The target is a class I adenylate-forming enzyme family protein from Actinomycetes, possibly a single domain of it. Its site is made of loops, a helix face and short stretches of strand, where basic and aromatic side chains lie close together.

Target sequence: MGRFDEDGYLYVVDRMKDLIIRGGFNVFPRDVEDALLEHDAVAAAAVVGVPDEKSGEEVVAVVALHPGASAGGEDLVAFAQDRLARYKYPREVRIVEAIPLTSVGKTDRKAVRALVRG

The starting binder is an antibody Fv: VH: EVQLVESGGGLMRPGGSLKLSCAASGFTFSDSEFSWVRQTPEKRLEWVAYIRYTEYFTYYADTEKGRFTISRDNAKNTLYLQLSSLKIEDTAMYYCVREDILLNDGAYWGQGTSVTVSS VL: DIKMTQSPSSMYASLGERVTFTCKASQDIDNFVSWFQQRPGKSPKTLIYRASKLDDGVPSRFSGSGSGQDYSLTISSLEYEDMGVYFCLQDFMMPLTFGGGTKLELK

This is the structural model for those sequences.
Amino acid sequence: MGRFDEDGYLYVVDRMKDLIIRGGFNVFPRDVEDALLEHDAVAAAAVVGVPDEKSGEEVVAVVALHPGASAGGEDLVAFAQDRLARYKYPREVRIVEAIPLTSVGKTDRKAVRALVRG
Amino acid sequence: EVQLVESGGGLMRPGGSLKLSCAASGFTFSDSEFSWVRQTPEKRLEWVAYIRYTEYFTYYADTEKGRFTISRDNAKNTLYLQLSSLKIEDTAMYYCVREDILLNDGAYWGQGTSVTVSS
Amino acid sequence: DIKMTQSPSSMYASLGERVTFTCKASQDIDNFVSWFQQRPGKSPKTLIYRASKLDDGVPSRFSGSGSGQDYSLTISSLEYEDMGVYFCLQDFMMPLTFGGGTKLELK
């Protein structure tokens, strides 16, 4: 169920379609992305849910670093764990050259999910 | 029936090394996450290290960072804690604990193995 | 780190009494609290997880409650086998942290 006006209703529905349900917990990609962006090396982050046999969905992040920066995926997972409740932490952080974008310049989460599977 | 059996404890001098083992049965080991928790002689419980169901991700208490290594062998259903550069304050009962916040299940504790560090 | 404060450090109670243990977190931990019992000479055993869920095989005289920062464990009618030390744990954020424990002794 949405809010009173059409824009408010569509906004709520759009945010809900990105929702990750991990072991019965609601994880919003923005919460995890914001935590990762606190790291000095992180230029951009995209978080998606992927199928997982044990939890239904699992939280996976894709990160692009600032030019010249150095950080490992495991270090970024640990960084996120220091800042997020345990049920929200990313299972994995992958370092990529650029975050896939749609034709209008927004994060292409479908492309991100495909990248994580491949 | 879930079982966790720790072993490998003993009497050590400062600076020594010791490897603790935890043999697991009664559940799917490879799908489980674990911690090591120790209980000091003063009876305080201190979390030491955590490992996800893959061996590539671990997390350590700040006081143990760089000295202890948690690992697992899924083929042998065994969890390990390598203790290095032992100090007198590492004297404790060491427990293997199956705990996973994503599962709707209570933590399961082993019986513990004793480590004593004295000069 | 999230600090878990248990008080008192020890208490005395008679058989059949209602006993309540308290645990206070230094921040909201959204019910990610477990309670453990450690009988003399034994390893800890889970009683309650997620603030209020009774672990398998635990007698129904044990119950957990609370929210936010304040959590309680209650024994509705104390039995002799309930003597020991009671610990709380937050598993909301790393590092995992325990309360200092409350020792329960027979009056």
């Amino acid at each position: 169920m949405g809010r009173f006006d059409e824009d408010g209703y569509l906004y709520v529905v759009d945010r809900m379609k990105d929702l990750i349900i991990r072991g019965g917990f609601n994880v919003f990609p923005r919460d995890v992305e914001d935590a990762l962006l606190e790291h000095d090396a992180v230029a951009a982050a995209a978080v998606v849910g992927v199928p997982d046999e044990k939890s239904g969905e699992e939280v996976v992040a894709v990160v692009a670093l600032h030019p010249g920066a150095s950080a490992g995926g495991e270090d970024l997972v640990a960084f996120a764990q220091d800042r997020l409740a345990r049920y929200k932490y990313p299972r994995e952080v992958r370092i990529v050259e650029a975050i896939p974008l749609t034709s209008v310049g927004k994060t292409d989460r479908k492309a991100v999910r495909a990248l994580v599977r491949g | 029936e879930v079982q966790l059996v720790e072993s490998g404890g003993g009497l050590m001098r400062p600076g020594g090394s010791l490897k603790l083992s935890c043999a697991a049965s009664g559940f799917t080991f490879s799908d489980s996450e674990f911690s090591w928790v120790r209980q000091t002689p003063e009876k305080r419980l201190e979390w030491v290290a955590y490992i996800r169901y893959t061996e590539y991700f671990t997390y350590y208490a700040d006081t143990e960072k760089g000295r202890f290594t948690i690992s697992r062998d899924n083929a042998k259903n065994t969890l390990y804690l390598q203790l290095s550069s032992l100090k007198i304050e590492d004297t404790a009962m060491y427990y293997c604990v199956r705990e996973d916040i994503l599962l709707n299940d209570g933590a399961y504790w082993g019986q513990g193995t004793s480590v004593t560090v004295s000069s | 780190d999230i600090k878990m404060t248990q008080s008192p450090s020890s208490m005395y109670a008679s058989l059949g009494e209602r006993v309540t243990f308290t645990c206070k977190a230094s921040q909201d931990i959204d019910n990610f609290v477990s309670w453990f019992q450690q009988r003399p000479g034994k390893s800890p055993k889970t009683l309650i997880y997620r603030a209020s869920k009774l672990d398998d095989g635990v007698p129904s005289r044990f119950s957990g409650s609370g929210s936010g920062q304040d959590y309680s464990l209650t024994i509705s009618s104390l039995e002799y086998e309930d003597m020991g030390v009671y610990f709380c744990l937050q598993d909301f954020m790393m590092p995992l942290t325990f309360g200092g424990g409350t020792k329960l002794e027979l009056k």

Binder residues carry H: for the heavy chain or L: for the light chain, and target residues have no prefix. Numbering runs sequentially along each chain and follows no antibody scheme. Every structure here is predicted, and every verdict on binding is computed from those structures rather than measured. Each variant is compared with the parent sequence, meaning the best design up to that point.

H:T54M replaces a CDR-H2 threonine that has no consistent contact with the target. The model finds this variant far less likely to bind and cannot place it reliably. The contacts do not explain the loss, though a small, branched residue may help shape the loop.

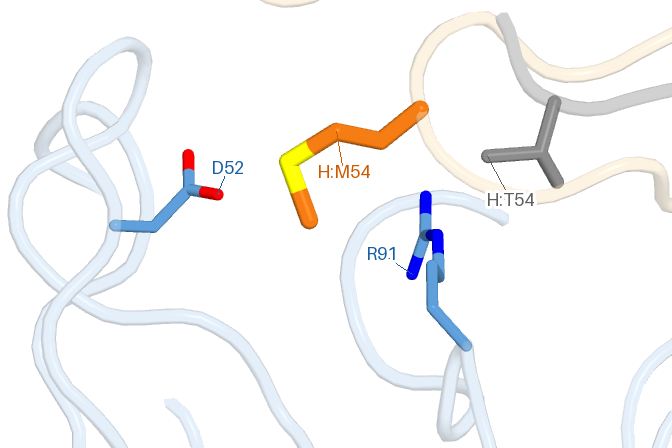
H:T54M near target Asp52 and Arg91, with the old side chain in gray, the new one in orange and target residues in blue. Here and below, any dashes link polar atoms that lie close in one sampled model; only those that persist from model to model count as bonds in the text.

H:Y56K + H:E99Q changes a CDR-H2 tyrosine that grazes Glu74 and a CDR-H3 glutamate that forms a salt bridge with Arg86. Predicted binding becomes far less likely, and no dependable pose emerges. Both substitutions make the binder more positive against an already basic site, a plausible cause, but their effects cannot be separated.

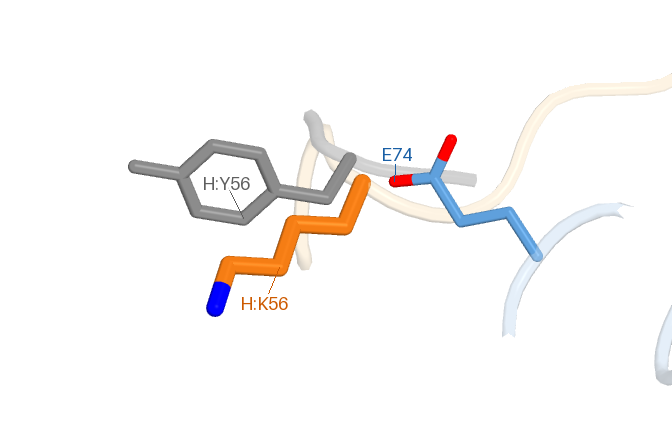
H:Y56K and target Glu74, with the variant laid onto the parent's pose.

In H:D31N + L:D30E, the CDR-H1 aspartate only brushes Lys54 beforehand, and the CDR-L1 aspartate has no regular partner. By the model, the variant is more likely to bind, and it becomes the parent sequence. H:Asn31 rests against Lys54 and makes a backbone hydrogen bond with it, while L:Glu30 hydrogen-bonds to Tyr87. Glutamate's extra methylene probably supplies the reach, although either substitution could account for the gain.

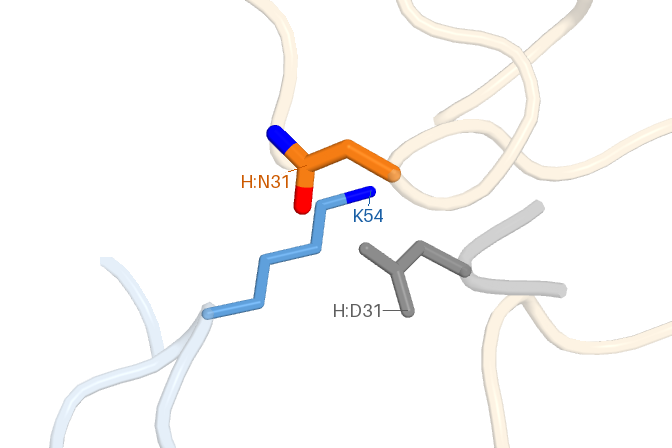
H:D31N beside target Lys54.

H:Y53R exchanges a CDR-H2 tyrosine that hydrogen-bonds to Asp52 and lies against Lys54. The computed likelihood of binding stays about the same, so tyrosine remains. Arginine makes only glancing contact with those residues, which suggests that the tyrosine's interactions are dispensable.

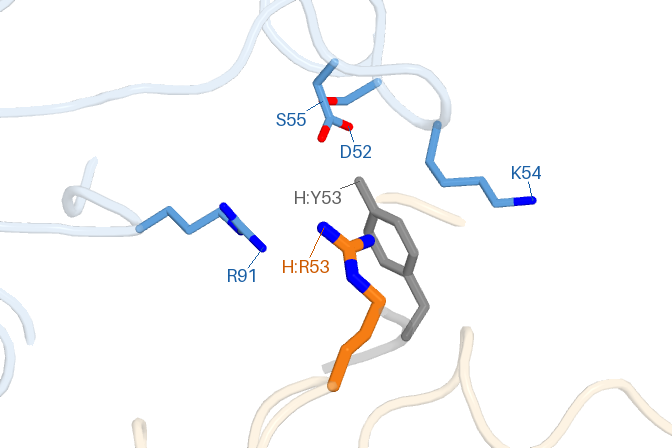
H:Y53R with target Asp52, Lys54, Ser55 and Arg91.

Further along CDR-H2, H:F57L replaces a ring that sits against Val77 and Tyr89. The model rates binding as more likely, and the substitution is carried forward. Leucine keeps those neighbours and also meets Arg91. A branched aliphatic group may fit among them more easily than a broad ring.

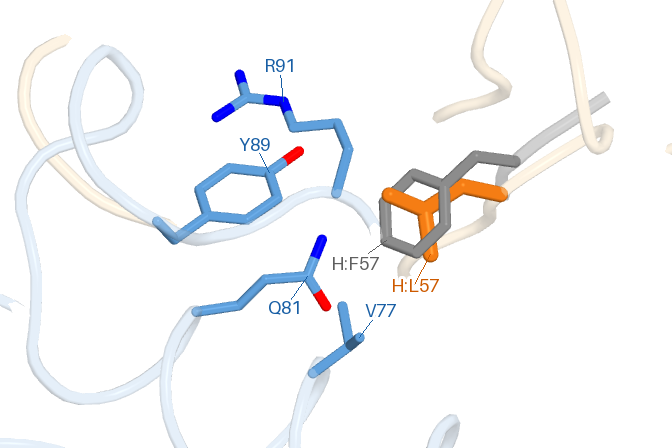
H:F57L among target Val77, Gln81, Tyr89 and Arg91.

L:D91W alters a CDR-L3 aspartate joined to Arg86 by a backbone hydrogen bond. This variant is much less likely to bind in the prediction, which yields no trustworthy arrangement of the complex. Tryptophan probably crowds the space around Arg86 while removing a charge that complements it.

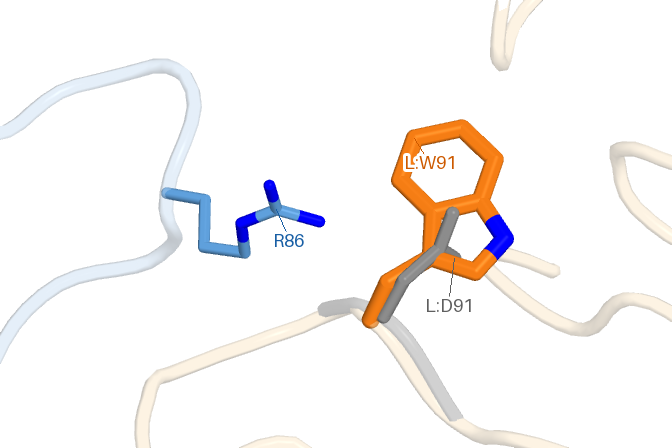
L:D91W and target Arg86, with the variant superimposed on the parent's pose.

H:L102M changes a CDR-H3 leucine in contact with Arg22, Phe25 and Lys54. The model sees little difference in the chance of binding, and leucine stays. Methionine retains Arg22 and Lys54 but trades Phe25 for Gly23 and Ser55. This patch seems to accept either hydrophobic shape.

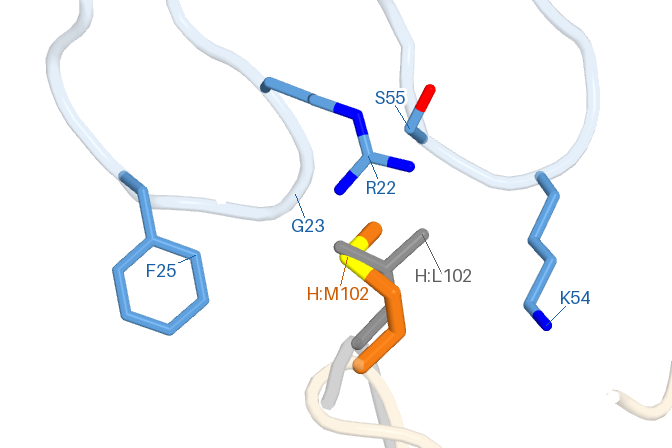
H:L102M with target Arg22, Gly23, Phe25, Lys54 and Ser55.

In CDR-L2, L:R50W replaces an arginine lying against Phe25. Binding is far less likely by the model, and the binder's placement becomes uncertain. Arginine may offer the ring a cation–π interaction, or its flexibility may permit a fit that a rigid indole cannot reproduce.

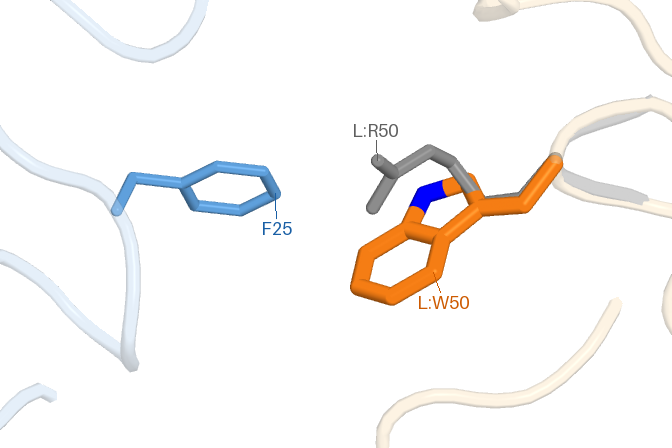
L:R50W and target Phe25, with the variant overlaid on the parent's pose.

L:L96Y exchanges a CDR-L3 leucine that presses against Arg86. The result is predicted to be more likely to bind and becomes the parent sequence. Tyrosine itself hardly reaches Arg86, but L:Phe32 now contacts that arginine, L:Met93 gains Asp82 and H:Leu102 gains Gly23. Meanwhile H:Leu57 leaves Val77, and H:Leu102 leaves Arg22 and Phe25. The benefit looks indirect, perhaps because an aromatic ring adjusts how the neighbouring loops sit.

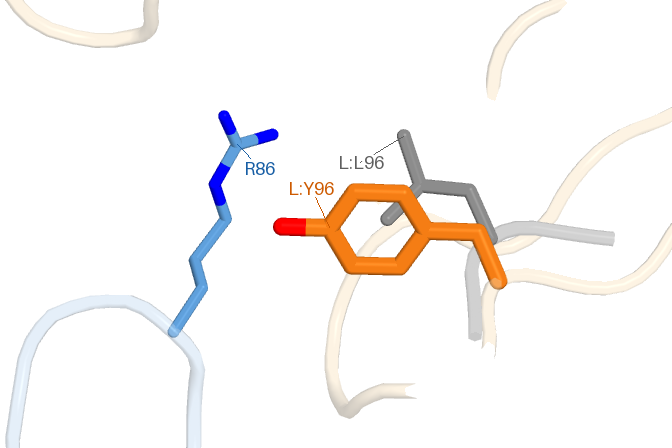
L:L96Y beside target Arg86.

H:D100Y + H:I101L changes adjacent CDR-H3 residues: an aspartate salt-bridged to Lys54 and an isoleucine touching Phe25 and Arg86. The modelled likelihood of binding falls sharply. H:Tyr100 now lies against Arg86 with a backbone hydrogen bond, and H:Leu101 meets Lys54, so the positions have effectively swapped partners. H:Glu99 loses its salt bridge, H:Leu102 moves from Lys54 and Ser55 to Phe25 and Tyr87, and H:Leu57 regains Val77. The new packing apparently cannot compensate for a rearranged loop and lost charge pairing, though neither substitution can be blamed alone.

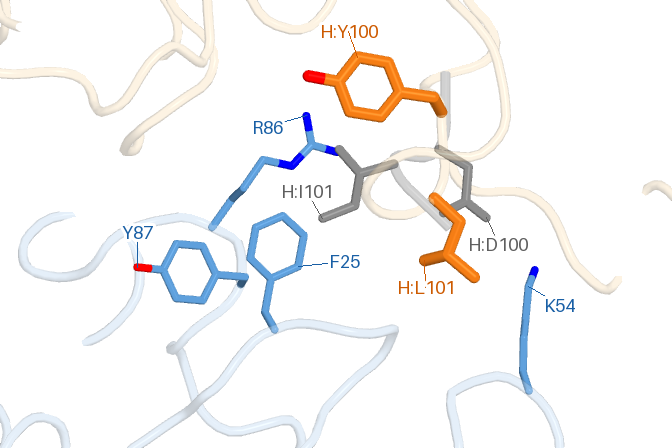
H:D100Y + H:I101L with target Phe25, Lys54, Arg86 and Tyr87.

H:R52G removes a CDR-H2 side chain that forms a salt bridge with Glu58, touches Arg91 and sits close to the positive charges of Arg22 and Arg91. The model judges this variant more likely to bind, so glycine enters the parent sequence. It has no lasting target contact, but nearby H:Tyr50 gains a hydrogen bond to Tyr89. Relief from charge repulsion probably outweighs the lost salt bridge, and the extra room may also help.

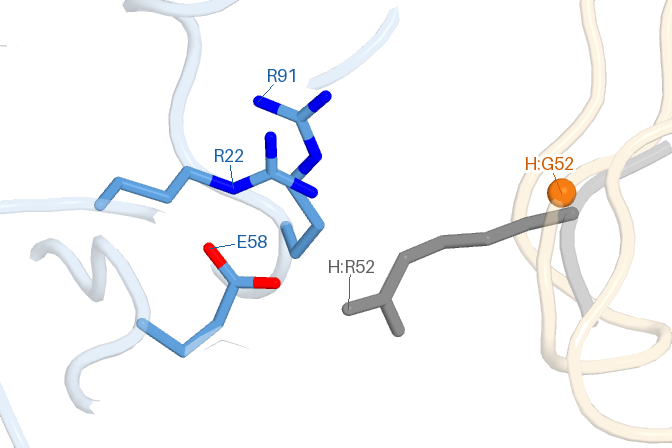
H:R52G with target Arg22, Glu58 and Arg91.

L:Y96Q replaces the CDR-L3 tyrosine that skims Arg86. Binding is less likely in the prediction, and tyrosine is kept. Glutamine and L:Met94 both contact Arg86, but L:Phe32 no longer does. H:Ile101 loses Phe25, and H:Leu102 trades Lys54 for Phe25. Supporting the surrounding residues seems to matter more here than touching the arginine directly.

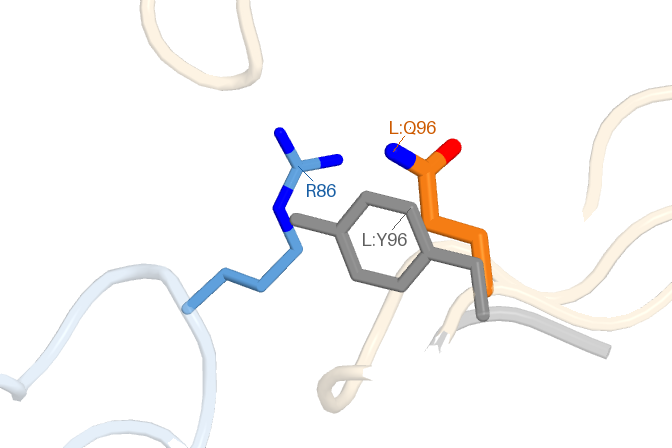
L:Y96Q beside target Arg86.

Nearby, L:M94W changes a methionine resting on Gln81 in the target's helix. By the model, this variant is far less likely to bind. Tryptophan touches Gln81, Arg86 and Tyr89, and L:Tyr96 gains packing and a hydrogen bond with Arg86. However, the hydrogen bond from H:Tyr50 to Tyr89 disappears, as do the contacts of L:Phe32 with Arg86 and L:Met93 with Asp82. The large ring probably makes its own contacts by displacing better ones.

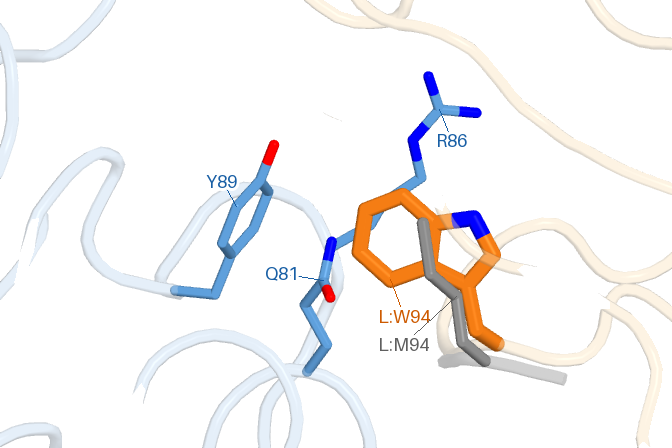
L:M94W among target Gln81, Arg86 and Tyr89.

L:F92E replaces a CDR-L3 phenylalanine that covers Ala85 while its backbone hydrogen-bonds to the backbone of Arg86. The predicted chance of binding drops steeply. Glutamate finds no stable partner, and the binder shifts on the target. Hydrophobic packing probably holds the backbone pairing in place, which a charged side chain would do poorly.

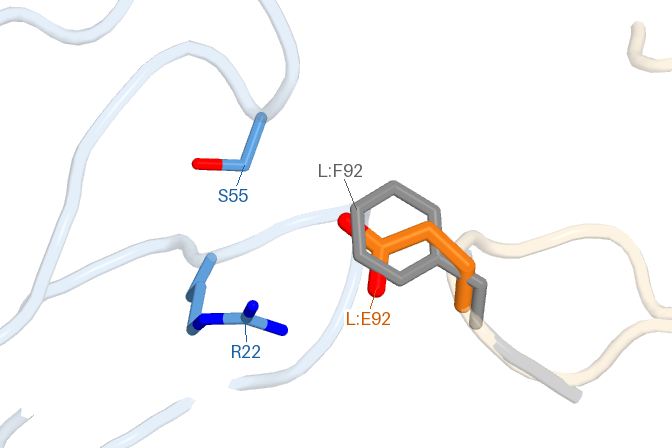
L:F92E with target Arg22 and Ser55, showing the parent binder laid onto the variant's pose.

H:Y59F removes the hydroxyl from a CDR-H2 tyrosine that lies along Gln81 and Asp82 and hydrogen-bonds to the latter. The model considers the variant about as likely to bind, leaving the parent sequence unchanged. Phenylalanine preserves the packing without the hydrogen bond, and the salt bridge from H:Glu99 to Arg86 is also lost. Neither polar contact appears essential in this setting.

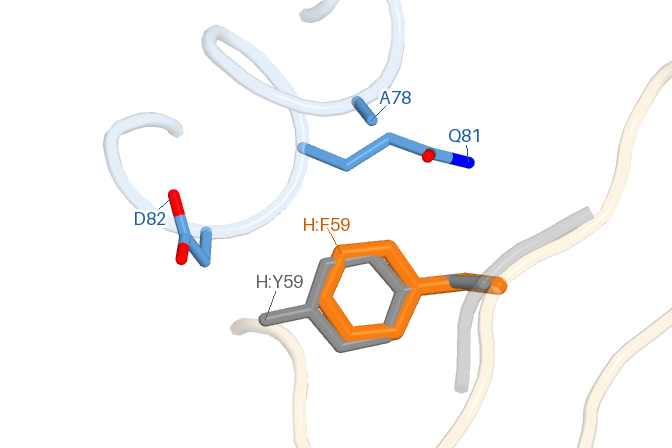
H:Y59F with target Ala78, Gln81 and Asp82.

L:Y96F takes the hydroxyl from the CDR-L3 tyrosine at the edge of Arg86. The computed likelihood of binding is essentially level, and tyrosine stays. Phenylalanine sits against Arg86. Since leucine and glutamine also touch that residue yet fare worse than tyrosine, the aromatic ring is the likely source of the advantage.

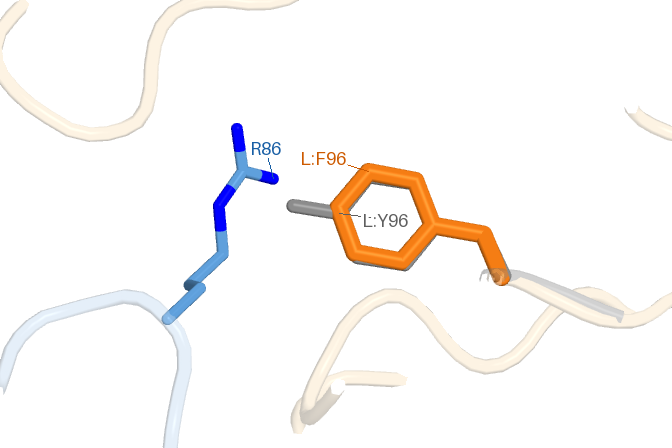
L:Y96F beside target Arg86.

The best design overall carries H:D31N + H:R52G + H:F57L + L:D30E + L:L96Y. By the model, it is far more likely to bind than the starting Fv, and its interface is predicted with confidence.

Final sequence: VH: EVQLVESGGGLMRPGGSLKLSCAASGFTFSNSEFSWVRQTPEKRLEWVAYIGYTEYLTYYADTEKGRFTISRDNAKNTLYLQLSSLKIEDTAMYYCVREDILLNDGAYWGQGTSVTVSS VL: DIKMTQSPSSMYASLGERVTFTCKASQDIENFVSWFQQRPGKSPKTLIYRASKLDDGVPSRFSGSGSGQDYSLTISSLEYEDMGVYFCLQDFMMPYTFGGGTKLELK

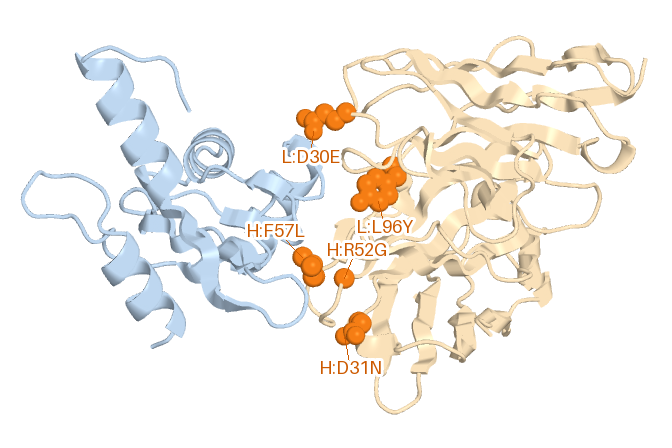
The whole final complex, with the target in pale blue, the binder in pale orange and the side chains that differ from the start as orange spheres.

The predictions favor a binder that surrounds Arg86 with acidic and hydrophobic side chains. L:Asp91 and H:Glu99 supply salt bridges, although the latter can lapse without evident cost. H:Ile101 and L:Phe32 pack around Arg86, Phe25 and Tyr87, while L:Phe92 covers Ala85 and pairs with the target backbone. An aromatic residue at L:96, either tyrosine or phenylalanine, appears to support this arrangement. Beside it, Lys54 is met by acidic H:Asp100, neutral polar H:Asn31 and leucine or methionine at H:102, and L:Glu30 reaches Tyr87.

In CDR-H2, the model prefers glycine to arginine at H:52 near the target's arginines, leucine to phenylalanine at H:57, and threonine to methionine at H:54. Either tyrosine or phenylalanine serves at H:59 against the helix. The predictions argue against tryptophan at L:50, L:91 or L:94, glutamate at L:92, and the paired substitutions that remove an acid from CDR-H3. They reward contacts that preserve the fit around Arg86, Phe25 and Lys54 over added bulk that disturbs it.